# Mutating a nanobody against a DUF732 protein

The target is a DUF732 domain-containing protein from Oscillatoriales.

Target sequence: MLKTSLACLSTSLVLCSLTPAYAQEFDTVLQELLTPEELQIHQQVGSQQAQQLGQNACNALAAGSSVEDFATEVAESLAQENLPQAQLQARGLYSGKVIAVGVALFCPDRFSQLQGL

Starting nanobody, numbered sequentially: QVQLQESGGGLVQPGGSLRLSCTASESLLSMIVVGWYRQISGKERELVARISRSGSITDYSDSVKGRFTITRDNTKNTVYLQMNSLKRGDTAVYYCNADHIRGSTIGDIWGQGTQVTVSS

This is the structural model for those sequences.
């Protein structure tokens, strides 16, 4: 039985909130895995958006999407930006870490599906 | 390359206690979630307990709540499962599992298992 977010109780809201413990664990773990370049990206994205991306990865996997398909969609979105190669690479690595930490914490039973990410 | 080594299994009488240890060959800090699973003969492997990197999030199966406690010591690269009030139904092979993230490397790592037998 898949555990739903503890804060997702409202039918009038599109977004589900994480409990403080899950949100704090996500933020702490993610920041400790990031390079300085990726941390700068994270500060622009913000903790709330990063947490949402992690939850979206779990929802996509639960709906039957592969992590490869989800990661490809994110990569294609980044490739539409006219950015230097180094910055594009750092954004991709950042997004991958957000997805991996999110799956590990929010839907750990699906973590094995992250092979190749 | 990352390995998990379980220890502490054995034979114990009903009502007894055991402490299982899971020691990682690398720092536990790269292991976002560590858990104990068990396989009772003739059944699928099932979650027993898991603990997040900081220890602030723990999860237990209903069958072990109040009897088992998972703890994590990052300075010793070891996760423990204290098993109290053991029952014959707890007889199983117990496995350690880690969700490992280091750099861009992602791994779902299992130990070899340790036998726990509850019998009088």
């Amino acid at each position: 039985m898949l555990k739903t977010s503890l804060a997702c109780l409202s039918t009038s809201l599109v977004l589900c909130s994480l409990t403080p413990a899950y949100a704090q664990e996500f933020d702490t773990v993610l920041q400790e895995l990031l390079t300085p370049e990726e941390l700068q990206i994270h500060q622009q994205v913000g903790s709330q958006q990063a947490q949402q991306l992690g939850q979206n990865a779990c929802n996509a996997l639960a709906a039957g999407s592969s992590v490869e398909d989800f990661a490809t969609e994110v990569a294609e979105s980044l490739a539409q930006e006219n950015l230097p190669q180094a910055q594009l690479q750092a954004r991709g690595l950042y997004s991958g870490k957000v997805i991996a930490v999110g799956v590990a914490l929010f839907c750990p039973d699906r973590f094995s599906q992250l092979q190749g990410l | 390359q990352v390995q998990l080594q379980e220890s502490g299994g054995g034979l114990v009488q009903p009502g007894g206690s055991l402490r299982l240890s899971c020691t990682a060959s690398e720092s536990l800090l790269s292991m976002i979630v560590v858990g104990w699973y068990r396989q009772i003969s003739g059944k699928e492997r099932e979650l027993v307990a898991r603990i997040s990197r900081s220890g602030s999030i723990t999860d237990y199966s209903d069958s072990v709540k109040g009897r088992f406690t998972i703890t994590r010591d990052n300075t010793k690269n070891t996760v423990y499962l204290q098993m109290n009030s053991l029952k014959r139904g707890d007889t199983a092979v117990y496995y350690c599992n880690a969700d490992h993230i280091r750099g861009s490397t992602i791994g779902d790592i299992w130990g070899q298992g340790t036998q726990v037998t509850v019998s009088s």

Every structure and binding outcome here is computed rather than measured.

## Variant 1: p.Ile57Leu + p.Asp99Tyr

The starting nanobody is the first working design. Its Ile57 (CDR2) rests against target Ala21, Tyr22 and Glu25, and its Asp99 (CDR3) against target Phe111. Are these mutations worth keeping?

Result: No, predicted binding declines sharply. No reliable pose emerges, so contacts cannot show which mutation is responsible.

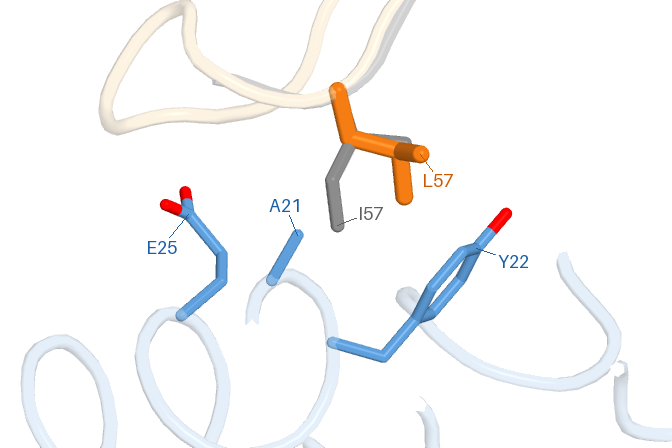
p.Ile57Leu overlaid on the earlier pose, with the old side chain gray, the new one orange, and target Ala21, Tyr22 and Glu25 blue. The close-ups each come from a single predicted structure, whose polar contacts are dashed; the text counts only contacts that most of the models share.

## Variant 2: p.Arg53Glu

In CDR2, Arg53 forms a salt bridge with target Glu32, touches target Val29 and makes a backbone hydrogen bond to target Glu25. Does reversing its charge improve or worsen binding?

Result: It greatly worsens predicted binding and leaves the pose uncertain. The two target glutamates probably repel the new one.

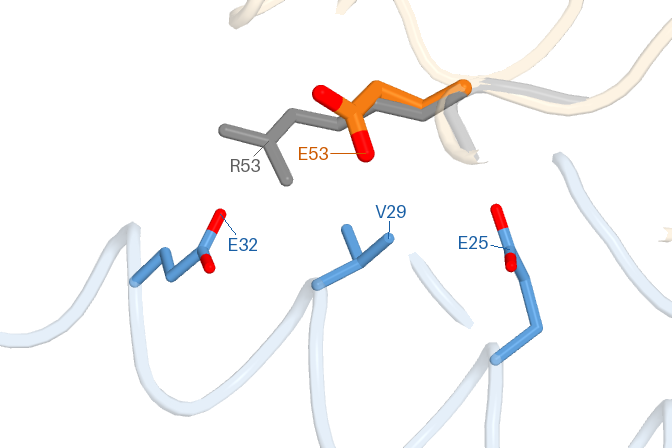
p.Arg53Glu overlaid on the earlier pose, beside target Glu25, Val29 and Glu32.

## Variant 3: p.Asp99Tyr + p.Ile101Phe + p.Gly103Arg

In CDR3, Asp99 meets target Phe111, Ile101 nestles among target Leu33, Ala100, Val101 and Phe111, and Gly103 grazes target Lys97. Will this variant bind worse?

Result: Yes, far worse in the prediction, with no dependable pose. Three larger side chains may overcrowd this surface.

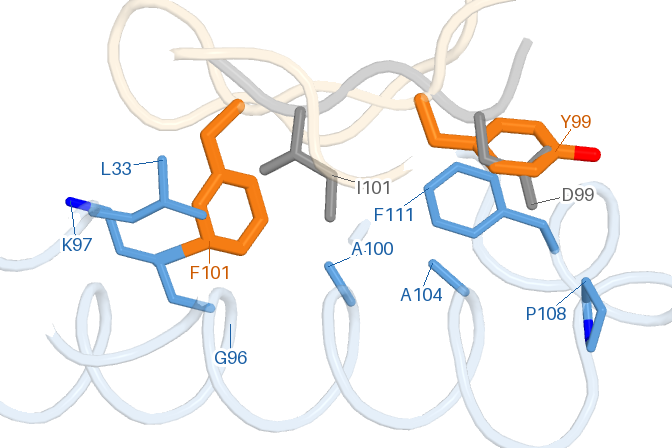
p.Ile101Phe and p.Asp99Tyr near target Leu33, Ala100, Ala104 and Phe111.

## Variant 4: p.Ser56Thr

Ser56 in CDR2 hydrogen-bonds to target Glu25. Does threonine favor or disfavor binding?

Result: Neither, according to the prediction, so serine stays. Threonine also carries a hydroxyl and keeps the bond, which likely explains the tolerance.

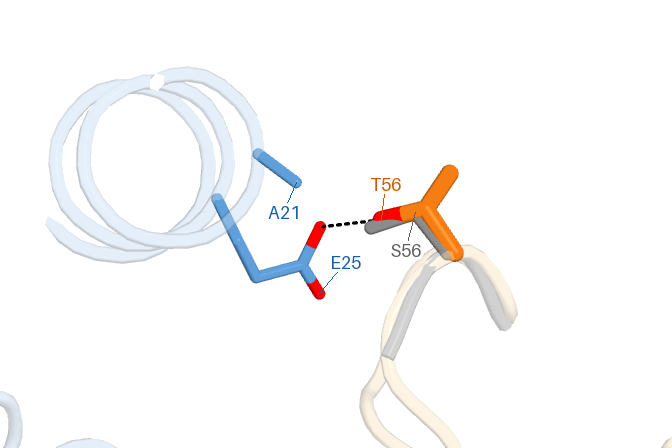
p.Ser56Thr beside target Ala21 and Glu25.

## Variant 5: p.Val33Met + p.Ser52Lys + p.Ile106Phe

Val33 (CDR1) skims target Ala104 and Leu105, and Ser52 (CDR2) hydrogen-bonds to target Glu25. Ile106 (CDR3) lies against target Ala100, Phe111, Leu114 and Leu117. How does predicted affinity change?

Result: It falls steeply, and the pose is unresolved. Lysine may be too long for the serine's site despite its complementary charge, or phenylalanine too bulky, but no mutation is isolated.

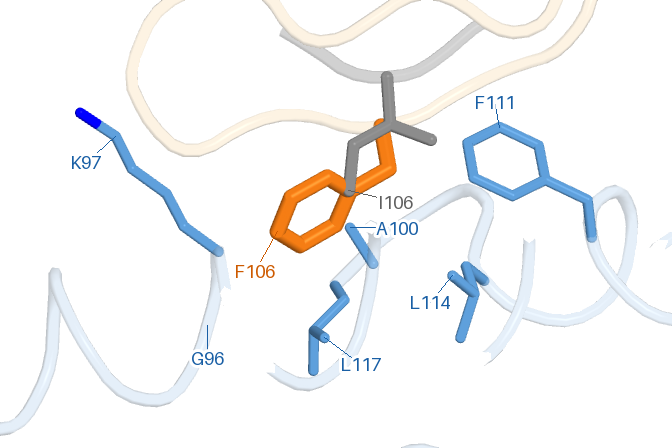
p.Ile106Phe near target Ala100, Phe111, Leu114 and Leu117.

## Variant 6: p.Ile57Leu

Binder Ile57, which touches target Ala21, Tyr22 and Glu25, now changes alone. Is leucine worth adopting?

Result: Not especially; predicted binding barely changes, and isoleucine stays. Leucine, of similar size, still reaches target Tyr22 and Glu25. This points to p.Asp99Tyr as the likely problem in variant 1.

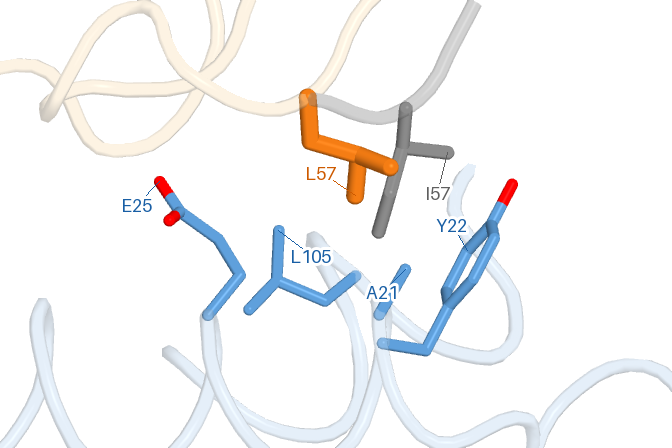
p.Ile57Leu with target Ala21, Tyr22, Glu25 and Leu105.

## Variant 7: p.Ile32Leu + p.Gly103Pro + p.Ser104Tyr

Ile32 (CDR1) sits against target Val29, Ala104 and Leu105. In CDR3, Gly103 brushes target Lys97, and Ser104 brushes target Leu93 and Leu117. Do these mutations improve or worsen binding?

Result: They worsen predicted binding severely. There is no trustworthy pose to explain why, although proline could distort the loop.

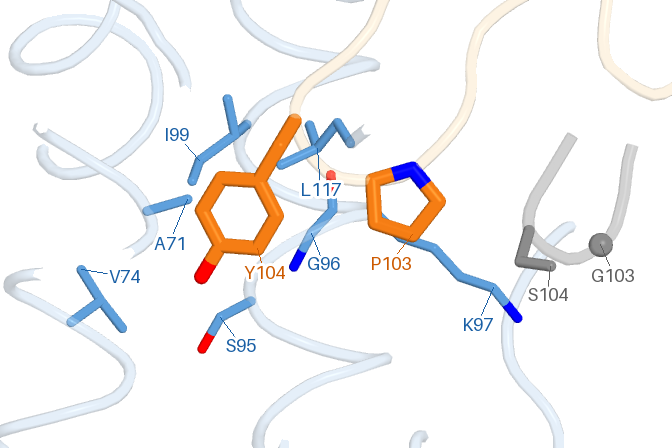
p.Ser104Tyr and p.Gly103Pro overlaid on the earlier pose, near target Gly96, Lys97 and Leu117.

## Variant 8: p.Arg53Ser + p.Gly107Glu

Binder Arg53 engages target Glu25, Val29 and Glu32, while Gly107 (CDR3) only just reaches target Phe111. Is this variant going to bind worse?

Result: Yes, it is predicted to. Binder Ser53 loses the salt bridge, and Glu107 finds no stable partner. The nanobody shifts, and its Ile101 and Ile106 lose some hydrophobic packing, which may contribute to the decline.

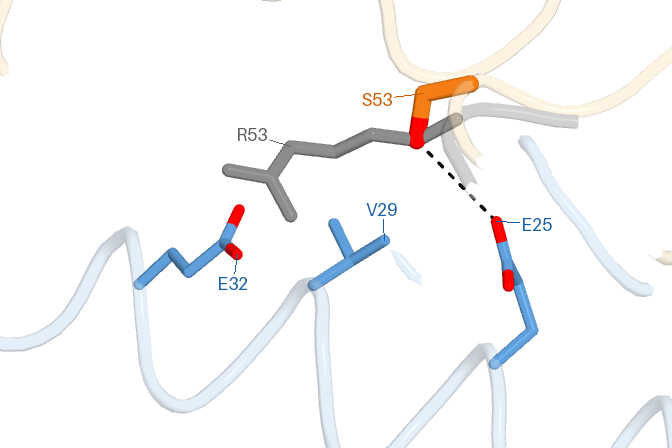
p.Arg53Ser beside target Glu25, Val29 and Glu32.

## Variant 9: p.Ile32Val + p.Arg53Ser

Binder Ile32 covers target Val29, Ala104 and Leu105, and binder Arg53 pairs with target Glu32. Does shortening both favor or disfavor binding?

Result: It does neither in the prediction, and the working design stands. Valine keeps the isoleucine's contacts, while serine again gives up the salt bridge, which therefore seems dispensable here. A new hydrogen bond from binder Arg50 to target Tyr22 may compensate.

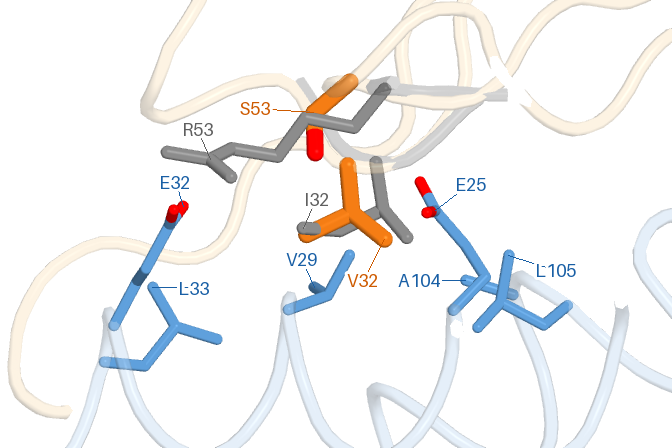
p.Ile32Val and p.Arg53Ser with target Glu25, Val29, Glu32, Ala104 and Leu105.

## Variant 10: p.Ile57Tyr

An aromatic ring replaces binder Ile57 beside target Ala21, Tyr22 and Glu25. What happens to predicted affinity?

Result: It falls. Tyrosine lies against target Glu25, Val29 and Leu105, while binder Ile32 trades its usual partners for target Leu33 and Phe111. The ring appears to displace it.

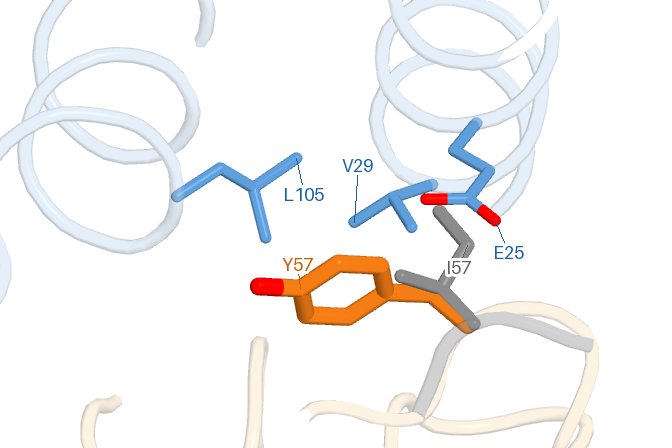
p.Ile57Tyr with target Glu25, Val29 and Leu105, the old binder overlaid on the new pose.

## Variant 11: p.Ile57Trp

Binder Ile57, against target Ala21, Tyr22 and Glu25, now becomes tryptophan. Would this be worth keeping?

Result: No, predicted binding drops heavily, with no convincing pose. Alongside leucine and tyrosine, this suggests that the site has limited room.

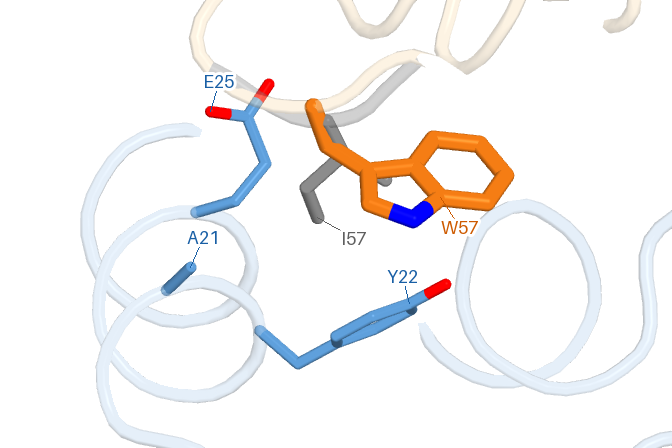
p.Ile57Trp overlaid on the earlier pose, beside target Ala21, Tyr22 and Glu25.

## Variant 12: p.Val33Met + p.Gly107Glu

Binder Val33 makes only glancing contact with target Ala104 and Leu105, as does binder Gly107 with target Phe111. Does this pair improve or worsen binding?

Result: It improves predicted binding, and both mutations enter the working design. Binder Met33 presses against target Leu105, while binder Glu107 has no lasting contact. The pose shifts, letting framework Tyr37 meet target Phe111 and hydrogen-bond to the backbone of target Pro108. Methionine's longer hydrophobic reach plausibly helps, but its effect is not isolated.

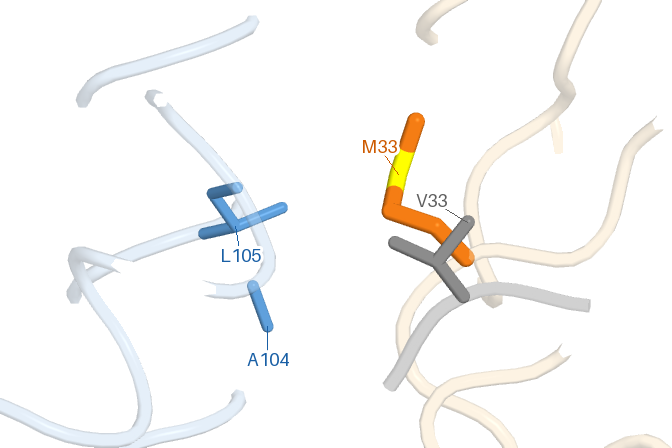
p.Val33Met beside target Ala104 and Leu105.

## Variant 13: p.Ile57Thr + p.Gly103Ala + p.Asp108Glu

Binder Ile57 touches target Ala21, Tyr22 and Glu25. In CDR3, Gly103 now has no regular partner, and Asp108 forms a salt bridge with target Arg110 and touches target Phe111. Will this variant bind worse?

Result: Yes, predicted binding is much weaker. Binder Thr57 retains only target Tyr22, Ala103 stays free, and Glu108 keeps the salt bridge. The nanobody moves, and its Ser52 and Ser56 lose their hydrogen bonds to target Glu25, a likely source of the loss.

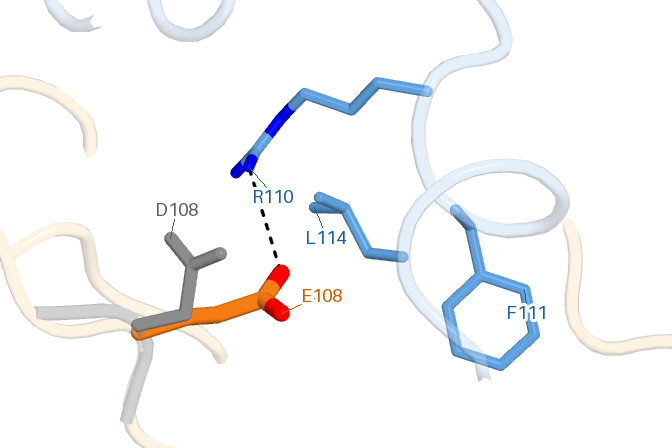
p.Asp108Glu with target Arg110, Phe111 and Leu114.

## Variant 14: p.Asp108Glu

Binder Asp108, which contacts target Arg110 and Phe111, now changes alone. Does the longer acid favor or disfavor binding?

Result: It favors predicted binding and joins the working design. Glutamate keeps contact with target Phe111 but loses the salt bridge. In the shifted pose, binder Asp99 and Ile101 reach target Phe111, and binder Arg50 pairs with target Asp109, perhaps outweighing the contacts that framework Tyr37 loses. Variant 13 therefore probably suffers from its other mutations or their combination with this one.

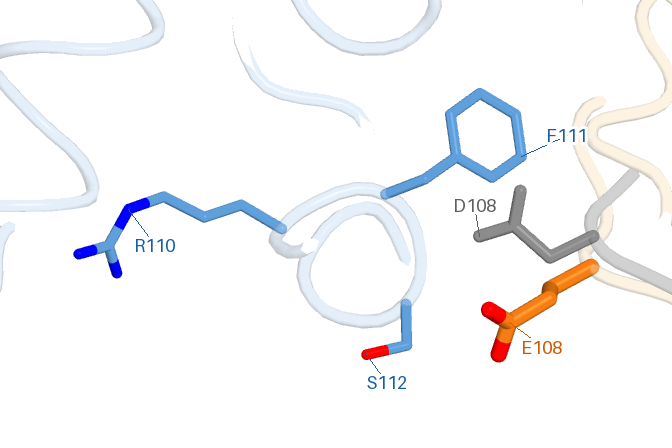
p.Asp108Glu with target Arg110, Phe111 and Ser112.

## Variant 15: p.Ile32Val + p.Asp99Leu

Binder Ile32 rests on target Val29, Ala104 and Leu105, and binder Asp99 on target Phe111. How does predicted affinity respond?

Result: It holds steady, and the pair is not adopted. Leucine spans target Ala104, Pro108 and Phe111, but valine loses target Ala104. As the pose shifts, binder Ile101 leaves target Ala100 and Val101, so gains and losses may cancel.

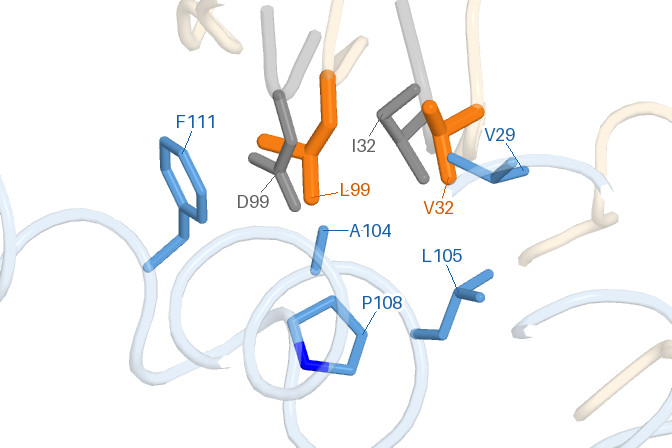
p.Ile32Val and p.Asp99Leu with target Val29, Ala104, Leu105, Pro108 and Phe111.

## Variant 16: p.Arg50Gly + p.Asp99Leu + p.Ser104Asp

Arg50 (CDR2) touches target Pro108 and forms a salt bridge with target Asp109. Binder Asp99 meets target Phe111, and binder Ser104 grazes target Leu93. Is this combination worth keeping?

Result: Yes, predicted binding improves, and all three enter the working design. Glycine makes no persistent contact, but framework Tyr37 and Leu47 now lie against target Asp109. Leucine again covers target Ala104, Pro108 and Phe111, while the new aspartate skims target Leu33 and Lys97. Leucine likely suits that nonpolar patch, though it brings no net gain in variant 15, so the credit goes to the combination.

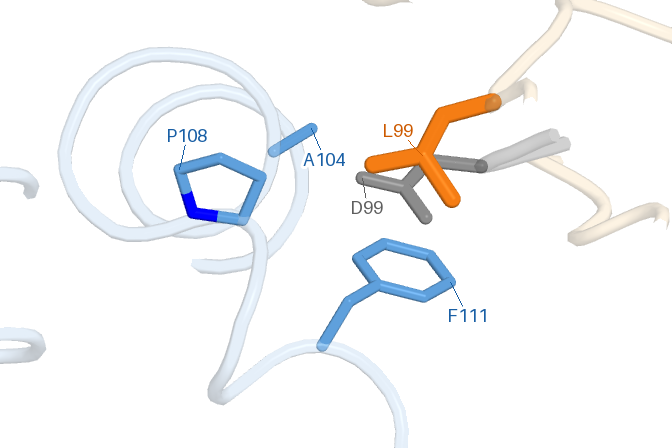
p.Asp99Leu with target Ala104, Pro108 and Phe111.

## Variant 17: p.Arg53Glu + p.Ser56Asp

Binder Arg53 pairs with target Glu32 and bonds through its backbone to target Glu25. Binder Ser56 also hydrogen-bonds to Glu25 and touches target Ala21. Do two acids here improve or worsen binding?

Result: They worsen predicted binding drastically, leaving no reliable pose. As in variant 2, charge repulsion is the likely cause.

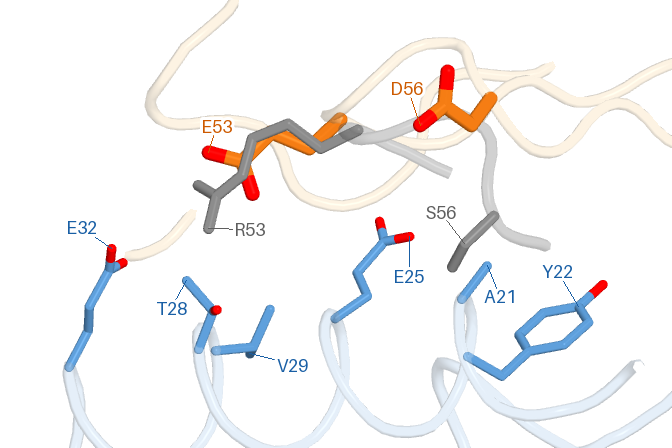
p.Arg53Glu and p.Ser56Asp near target Ala21, Glu25, Val29 and Glu32.

## What this target wants from a binder

Variant 16 is the best design, predicted to bind far better than the start. It carries p.Val33Met + p.Arg50Gly + p.Asp99Leu + p.Ser104Asp + p.Gly107Glu + p.Asp108Glu.

Final sequence: QVQLQESGGGLVQPGGSLRLSCTASESLLSMIMVGWYRQISGKERELVAGISRSGSITDYSDSVKGRFTITRDNTKNTVYLQMNSLKRGDTAVYYCNALHIRGDTIEEIWGQGTQVTVSS

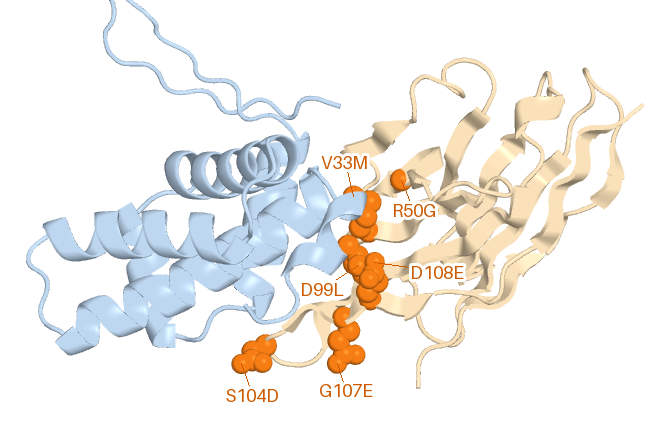
The final complex, with the target pale blue, the binder pale orange and the mutated side chains as orange spheres.

The predictions favor small hydroxyl side chains at binder positions 52, 54 and 56, hydrogen-bonding to target Glu25. Binder Arg53 complements target Glu32, although serine is tolerated in one combination.

They also favor nonaromatic hydrophobic side chains against the target's helices. Binder Ile32, Met33 and Ile57 surround target Leu105, binder Leu99 and Ile106 meet target Phe111, and binder Ile101 rests on target Leu33. At binder position 108, also beside target Phe111, glutamate is preferred to aspartate, the only gain traced to a single mutation.

The predictions disfavor acids facing target Glu25 and Glu32, large aromatic rings at binder position 57 and, less certainly, tyrosine at binder position 99.